# Binder mutations at a mixed polar and nonpolar site on a flavoredoxin

The site on this putative flavoredoxin from Bacteroidales mixes nonpolar side chains with charges and exposed backbone. A binder must cover the former without stranding the polar groups. Structures and binding outcomes alike were computed, not measured.

Target sequence: MKTFEPKPWVVPQPVLIIGTYNKEGVANAMNAAWAGQWDVNEIMISMGKHATTDNLKIDGEFTVAFATKKTMVAADFVGIVSAKNDPKKMERTGWNIEKAKKVNAPVFTDFPMTLECRIKEKFNESETGYYLVAEIVNILVDEKYLAEDGNPDMEKMELIVFGEV

Starting 73-residue minibinder: HRRYMTKKEMRKLVKKLGKKYGLKLDEIVFVFSNSDDDDDEEYKGPYRLYFPLKDAAKARPLILETREVVENQ

A model of the two together, with the target as the first chain:
């Protein structure tokens, strides 16, 4: 067998967009580093320190959107550009924004599926970030991505995933 | 100690391996986290390779082979 130094080689990973409001109600988005299902109605997310984690201090409420082939370039853009460095960051995405139904957070309607989330617990908080577990309190799916039986049609959504190289 | 691979060379490698594993080139996006402006810049990785969920089984060996080539530079 051949050995390697530890690397971020858990593949594939979902491409997730975290939506938050600041104190003035201004929407922000970031591309999550890593995330996964925690319990039936819970998601775990690895969080770095940035504008989004500042917004999460307000009420711990956020959205998670699932990136698609269509939104892929803008989804990556929001992960590498800080709103602190580019005040027009969200305008540059061209995404349409609405308020979520059950949480105080933005829904980007360009995405087929969005989780509405509230922080339940944080782990390993340090100066570089933390891990959070959040309750999924609502799920929004754009009706054009429903299958005949009324459930989400994941194939129609053209979801994307990533691996690190 | 090895010479570095450029961002342009990395993009070409991913494109070549995409063909090898039967992935459509227009469905694979390789995104550089540092700069989009300089193809001659050193690839400093790791960078994200985005691909359709439906192609995950084909994309996994592509990712692993890409890393092997980079590791052997």
């Amino acid at each position: 067998m051949k050995t390697f130094e530890p690397k971020p080689w858990v593949v594939p990973q979902p491409v997730l967009i975290i939506g938050t409001y600041n104190k003035e109600g201004v929407a922000n988005a970031m591309n999550a580093a890593w995330a996964g299902q925690w319990d039936v109605n819970e998601i775990m997310i690895s969080m770095g320190k940035h504008a989004t984690t500042d917004n999460l201090k307000i009420d711990g409420e956020f959205t998670v959107a699932f990136a698609t082939k269509k939104t892929m370039v803008a989804a990556d853009f929001v992960g590498i550009v800080s709103a602190k460095n580019d005040p027009k960051k969200m305008e540059r995405t061209g995404w349409n924004i609405e308020k979520a139904k059950k949480v105080n957070a933005p829904v980007f309607t360009d995405f087929p599926m969005t989780l509405e989330c509230r922080i339940k617990e944080k782990f390993n908080e340090s100066e570089t970030g933390y891990y959070l577990v959040a309750e999924i309190v609502n799920i929004l799916v754009d009706e054009k991505y429903l299958a005949e039986d009324g459930n989400p049609d994941m194939e129609k959504m053209e979801l994307i995933v990533f691996g690190e190289v | 100690h090895r010479r570095y691979m450029t961002k342009k060379e990395m993009r070409k490698l991913v494109k070549k391996l995409g063909k090898k594993y039967g992935l459509k080139l227009d469905e694979i996006v390789f995104v550089f986290s540092n700069s989009d402006d300089d193809d001659d810049e050193e690839y400093k990785g790791p960078y994200r390779l985005y691909f359709p969920l439906k192609d995950a089984a084909k994309a996994r060996p592509l990712i692993l082979e890409t890393r092997e080539v980079v590791e052997n530079q």

The binder's second strand initially paired with the backbone of target residues 159–165, with its second helix alongside. Each candidate was built on and compared with the working design, the best so far. Residues belong to the binder unless assigned to the target.

## 1. Position 63, glutamate

I to E at position 63 replaced a second-helix residue resting on target G163 and V165. Predicted binding was far weaker. No reliable complex emerged, probably because a charge suited this nonpolar contact poorly.

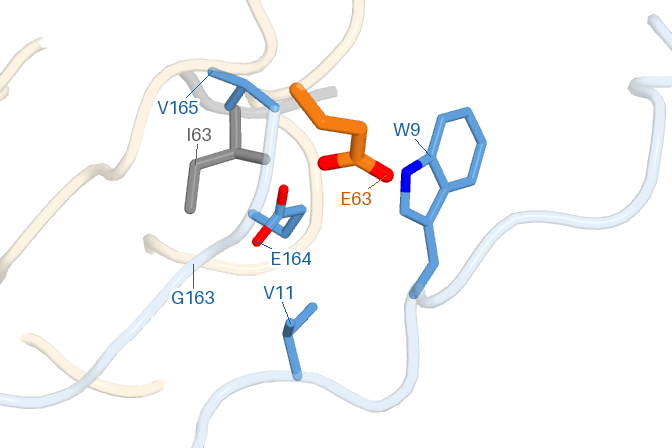
I to E at position 63 near target W9, V11 and G163–V165, with the old side chain gray, the new orange and the target blue. The close-ups each come from a single predicted structure, whose polar contacts are dashed; the text counts only contacts that most of the models share.

## 2. Position 63, arginine

I to R at position 63 put the opposite charge at the same contact. The calculation strongly disfavored it. Again no dependable pose was found, suggesting a need for nonpolar packing rather than either charge.

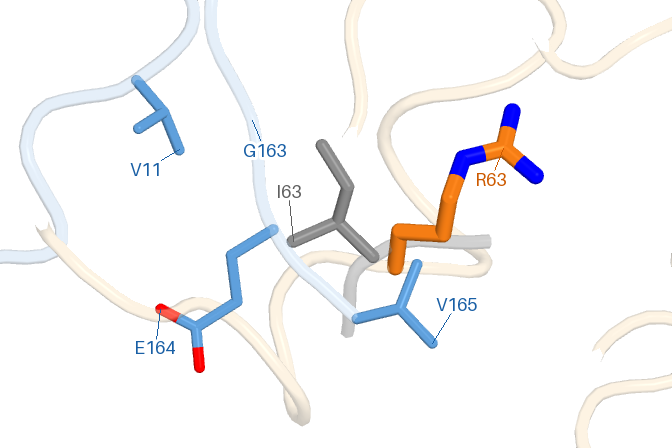
I to R at position 63 near target V11 and G163–V165.

## 3. Position 53

L to A at position 53 shortened a loop residue touching target L159 and V161. It was predicted to bind better and became the working design. Alanine kept the backbone hydrogen bond to target L159 and contacted target L159 and I160. R60 and I63 gained target P12 and V11, respectively, while F51 lost packing. Less bulk may have let the helix settle closer.

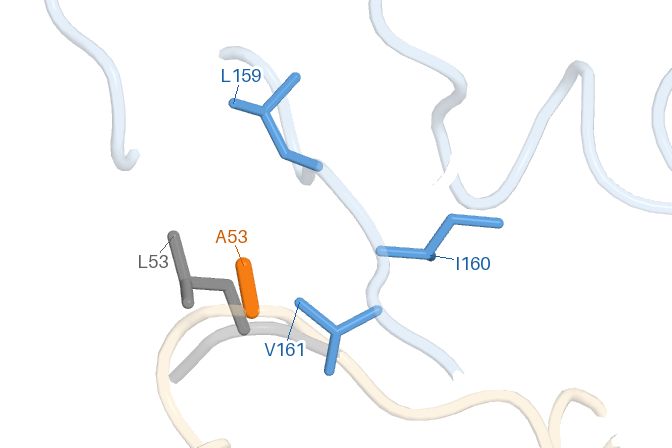
L to A at position 53 beside target L159–V161.

## 4. Position 29

V to D at position 29 altered a first-strand residue that now lacked steady target contact. It was predicted to be tolerated, without benefit, and was not retained. Aspartate touched target M72, while R67 lost target W9.

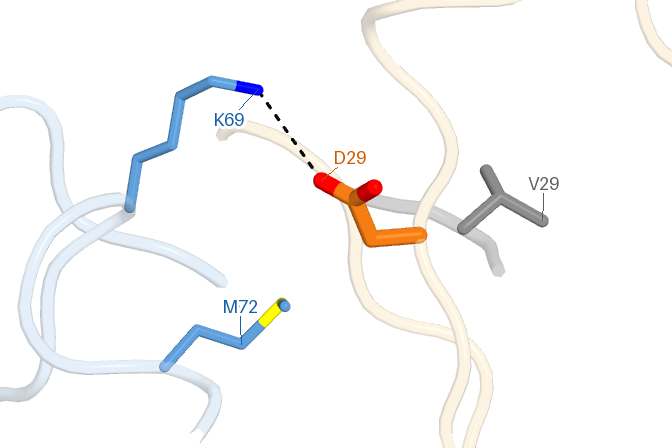
V to D at position 29 near target K69 and M72.

## 5. Positions 51 and 60

F to W at position 51 accompanied R to Q at position 60. F51 paired with target V161 through its backbone; R60, in the second helix, lay against target V11 and P12 and hydrogen-bonded to the former's backbone. The candidate scored far below the working design. It had no reliable pose, and either added bulk or the loss of arginine could have been responsible.

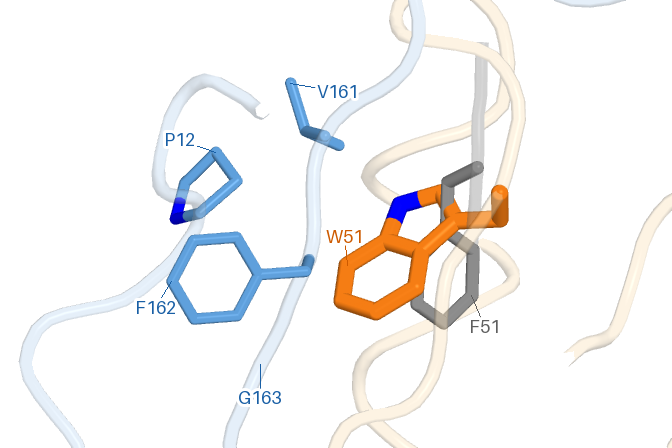
F to W at position 51 near target P12 and V161–G163.

## 6. Position 31

V to R at position 31 lengthened a first-strand residue with no persistent target contact. It was predicted to be advantageous and was carried forward. Arginine formed a salt bridge with target D76, which probably outweighed the loss of Y43's contacts with target V165.

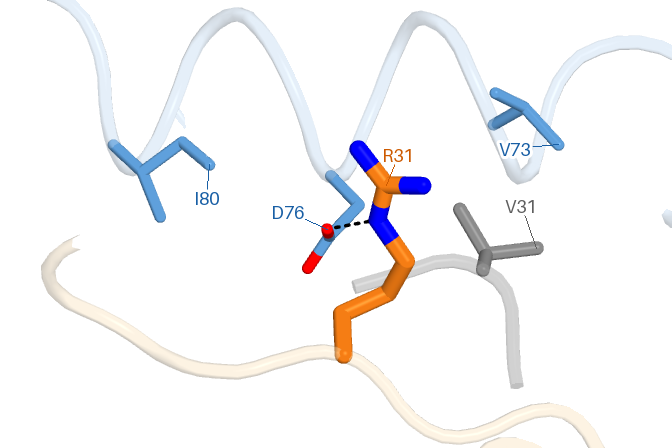
V to R at position 31 near target V73, D76 and I80, with the old binder overlaid on the new pose.

## 7. Positions 33 and 36

S to A at position 33 was paired with D to L at position 36. Both loop residues grazed target I80, and D36 also target V81. Predicted binding was stronger, and both were kept. A33 remained marginal, whereas L36 covered target F77, I80 and V81. Matching leucine to this nonpolar patch plausibly helped, although neither mutation was tested alone.

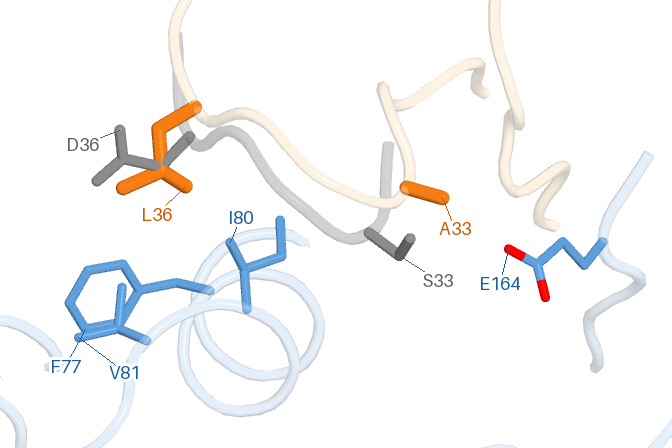
S to A at position 33 and D to L at position 36 near target F77, I80, V81 and E164.

## 8. Position 35

S to D at position 35 charged a loop residue at the edge of target I80. It was predicted to be highly damaging. Aspartate made no steady contact, and L36 lost target I80, P46 lost target E164 and R67 lost its bond to target P8. The charge may have displaced the loop.

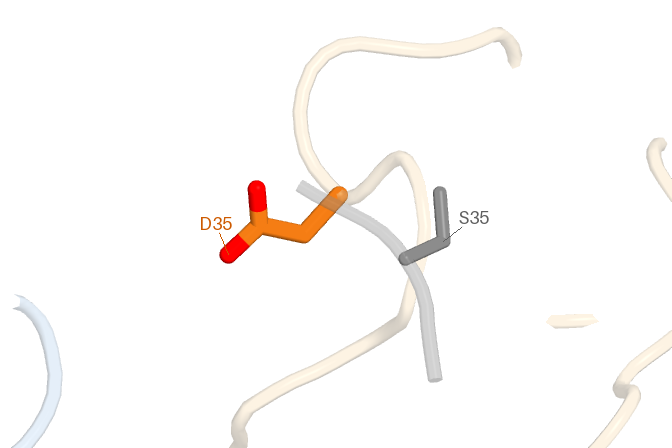
S to D at position 35, with the old binder overlaid on the new pose.

## 9. Position 67

R to K at position 67 changed a second-helix residue that touched target V165 and hydrogen-bonded to the backbone of target P8 and E164. The candidate was predicted to bind much worse. Lysine lay against target W9 and V165 but made neither bond, suggesting that arginine's branched donor group mattered beyond its charge.

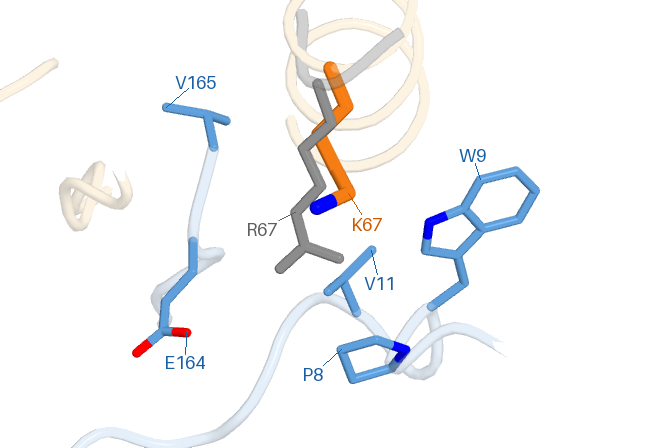
R to K at position 67 near target P8, W9, V11, E164 and V165.

## 10. Positions 52 and 60

P to E at position 52 came with R to Y at position 60. P52 skimmed target L159 and V161, while R60 covered target V11 and P12. The pair was heavily disfavored by the calculation. Y60 kept that packing and bonded to the backbone of target F162. E52 formed a salt bridge with target K69 but approached target E158. Repulsion there, or packing lost by L36, A53 and I63, may have outweighed these gains.

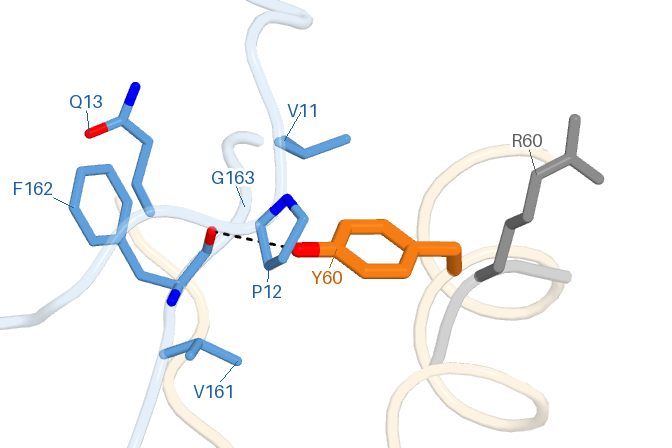
R to Y at position 60 near target V11–Q13 and V161–G163, with the old binder overlaid on the new pose.

## 11. Position 48

R to M at position 48 neutralized a second-strand residue lying on target F162. Predicted binding was much weaker. Methionine kept that contact and added target E164, so lost packing was no explanation. A positive charge may have been useful near acidic target D76 and E164.

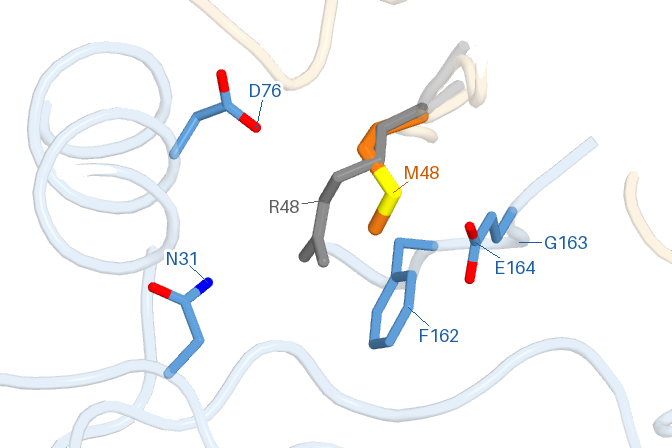
R to M at position 48 near target N31, D76 and F162–E164.

## 12. Position 59

A to G at position 59 removed a methyl group that only brushed target P12. The candidate scored far below the working design. No dependable complex was obtained, perhaps because glycine destabilized the second helix.

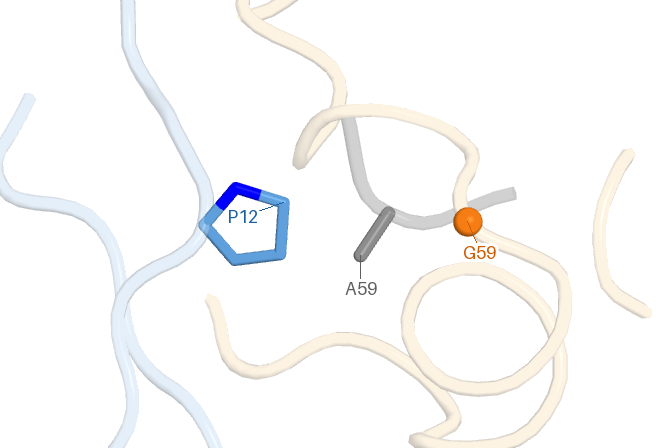
A to G at position 59 near target P12, with the variant overlaid on the earlier pose.

## 13. Positions 34 and 56

N to L at position 34 was combined with A to F at position 56. Loop residue N34 grazed target I80, and helical A56 target P12 and V161. The pair was predicted to be severely damaging. L34 reached target I80 and F56 target V11 and P12, but L36 lost target F77 and I80, and A53 lost packing on target L159. The added bulk apparently displaced existing contacts.

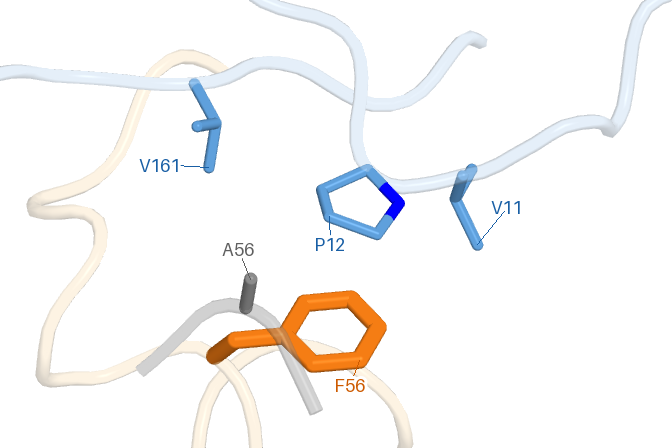
A to F at position 56 near target V11, P12 and V161.

## 14. Position 47

Y to N at position 47 replaced a second-strand residue backbone-bonded to target V165. It was predicted to bind far worse. That bond survived, but L36, I63 and R67 each lost a contact. The ring may have supported the binder's fold, and asparagine generally suits strands less well.

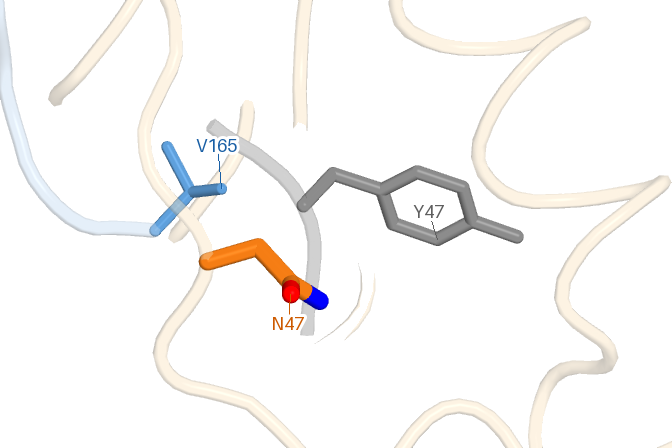
Y to N at position 47 beside target V165.

## 15. Positions 46 and 49

P to K at position 46 accompanied L to F at position 49. Loop residue P46 touched target E164; L49 paired with target G163 and packed against target V165. The calculation strongly disfavored the pair. F49 kept both interactions, but K46 lost target E164, M10 lost target V165 and L36 lost target F77 and I80. Crowding or a looser loop could have been responsible.

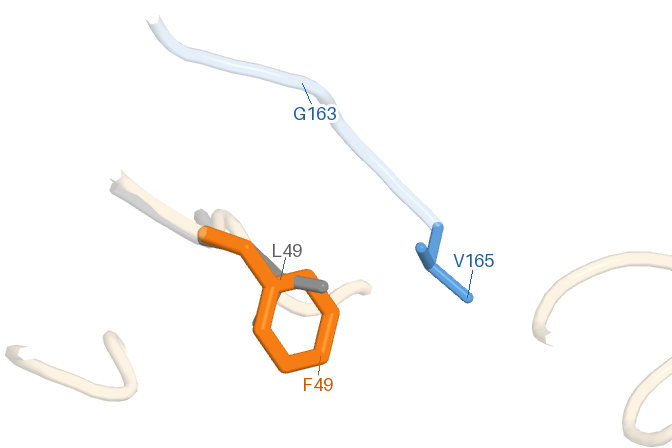
L to F at position 49 near target G163 and V165.

## 16. Position 64

L to S at position 64 shortened a second-helix residue covering target W9 and V11. Predicted binding was weaker. Serine made no steady contact and R60 lost target V11, consistent with a need for nonpolar cover here.

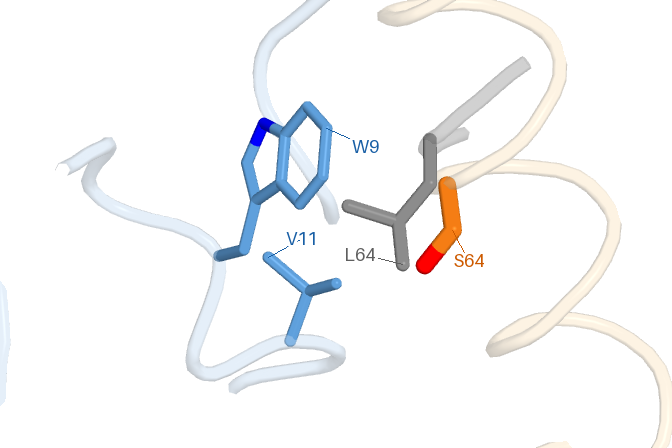
L to S at position 64 near target W9 and V11.

## 17. Positions 32 and 38

F to P at position 32 was paired with D to Q at position 38. First-strand F32 skimmed target D76 and I80, while loop residue D38 had no steady contact. The candidate scored above the working design and replaced it. Neither new residue gained contacts, leaving the improvement unexplained.

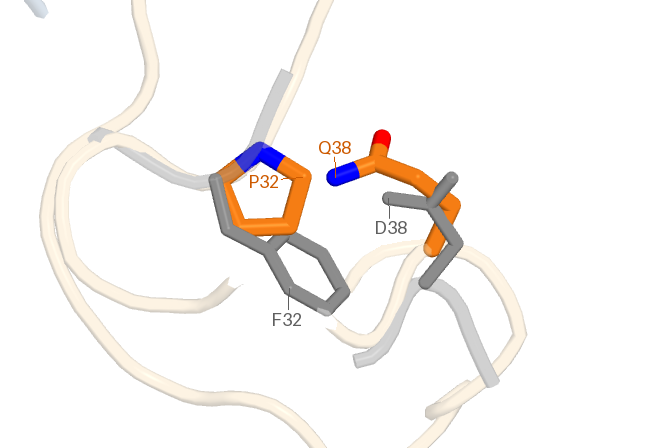
F to P at position 32 and D to Q at position 38.

## 18. Position 1

H to G at position 1 changed a terminal residue without lasting target contact. Predicted binding was essentially unchanged, and histidine was kept. Glycine likewise stayed off the target.

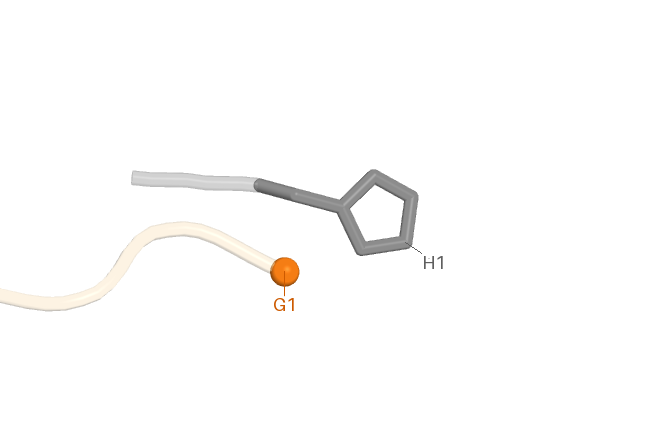
H to G at position 1.

## 19. Position 35

S to D at position 35 was repeated with P32 and Q38 present, the serine still grazing target I80. It was predicted to bind worse, though less severely than before. Aspartate also grazed that residue; the contacts did not explain the penalty, but added negative charge may again have hurt.

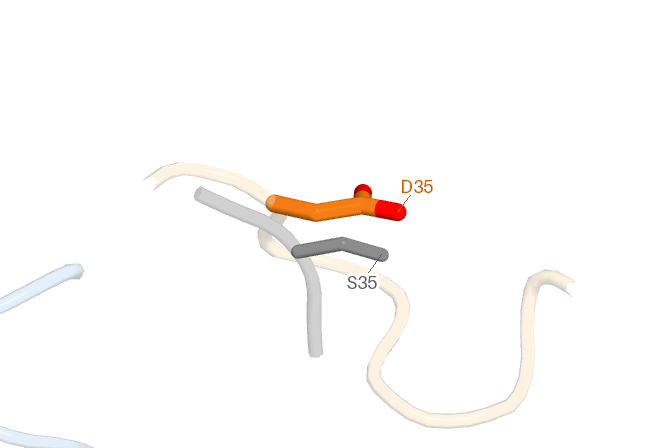
S to D at position 35 in the binder carrying P32 and Q38.

## What the predictions favored

Candidate 17 was the best overall, carrying R31, P32, A33, L36, Q38 and A53. Its modelled interface was confident, and it was predicted to bind far better than the start.

Final sequence: HRRYMTKKEMRKLVKKLGKKYGLKLDEIVFRPANSLDQDDEEYKGPYRLYFPAKDAAKARPLILETREVVENQ

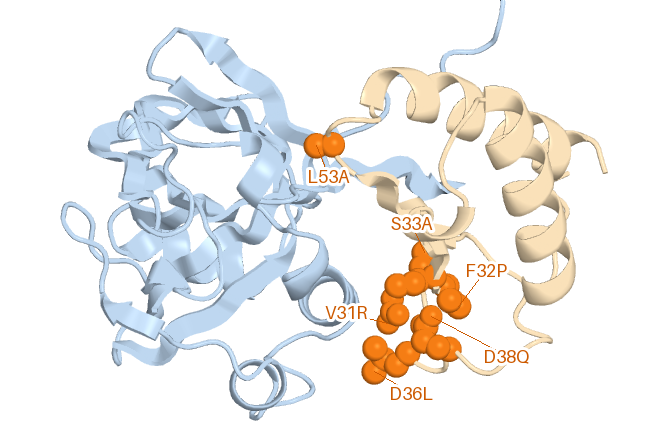
The final complex, with the target pale blue, the binder pale orange and side chains differing from the start as orange spheres.

The modelled interface rested on backbone pairing of Y47, L49, F51 and A53 with target V165, G163, V161 and L159, respectively. Y50, never varied, covered target V15, M72 and F162 and hydrogen-bonded to target D76.

The predictions favored arginines at 31 and 48, both finally salt-bridged to target D76, and at 67, bonded to target backbone. They favored aliphatic residues at 63 and 64 against target W9, V11 and P12, tyrosine at 47 and alanine at 53 and 59. Leucine at 36 appeared to suit target F77, I80 and V81, though it was only introduced in a pair.

They disfavored either charge at 63, aspartate at 35, glycine at 59, serine at 64 and lysine at 67. Every pair that introduced a larger aromatic residue, at 49, 51, 56 or 60, was also disfavored, although individual effects were not isolated.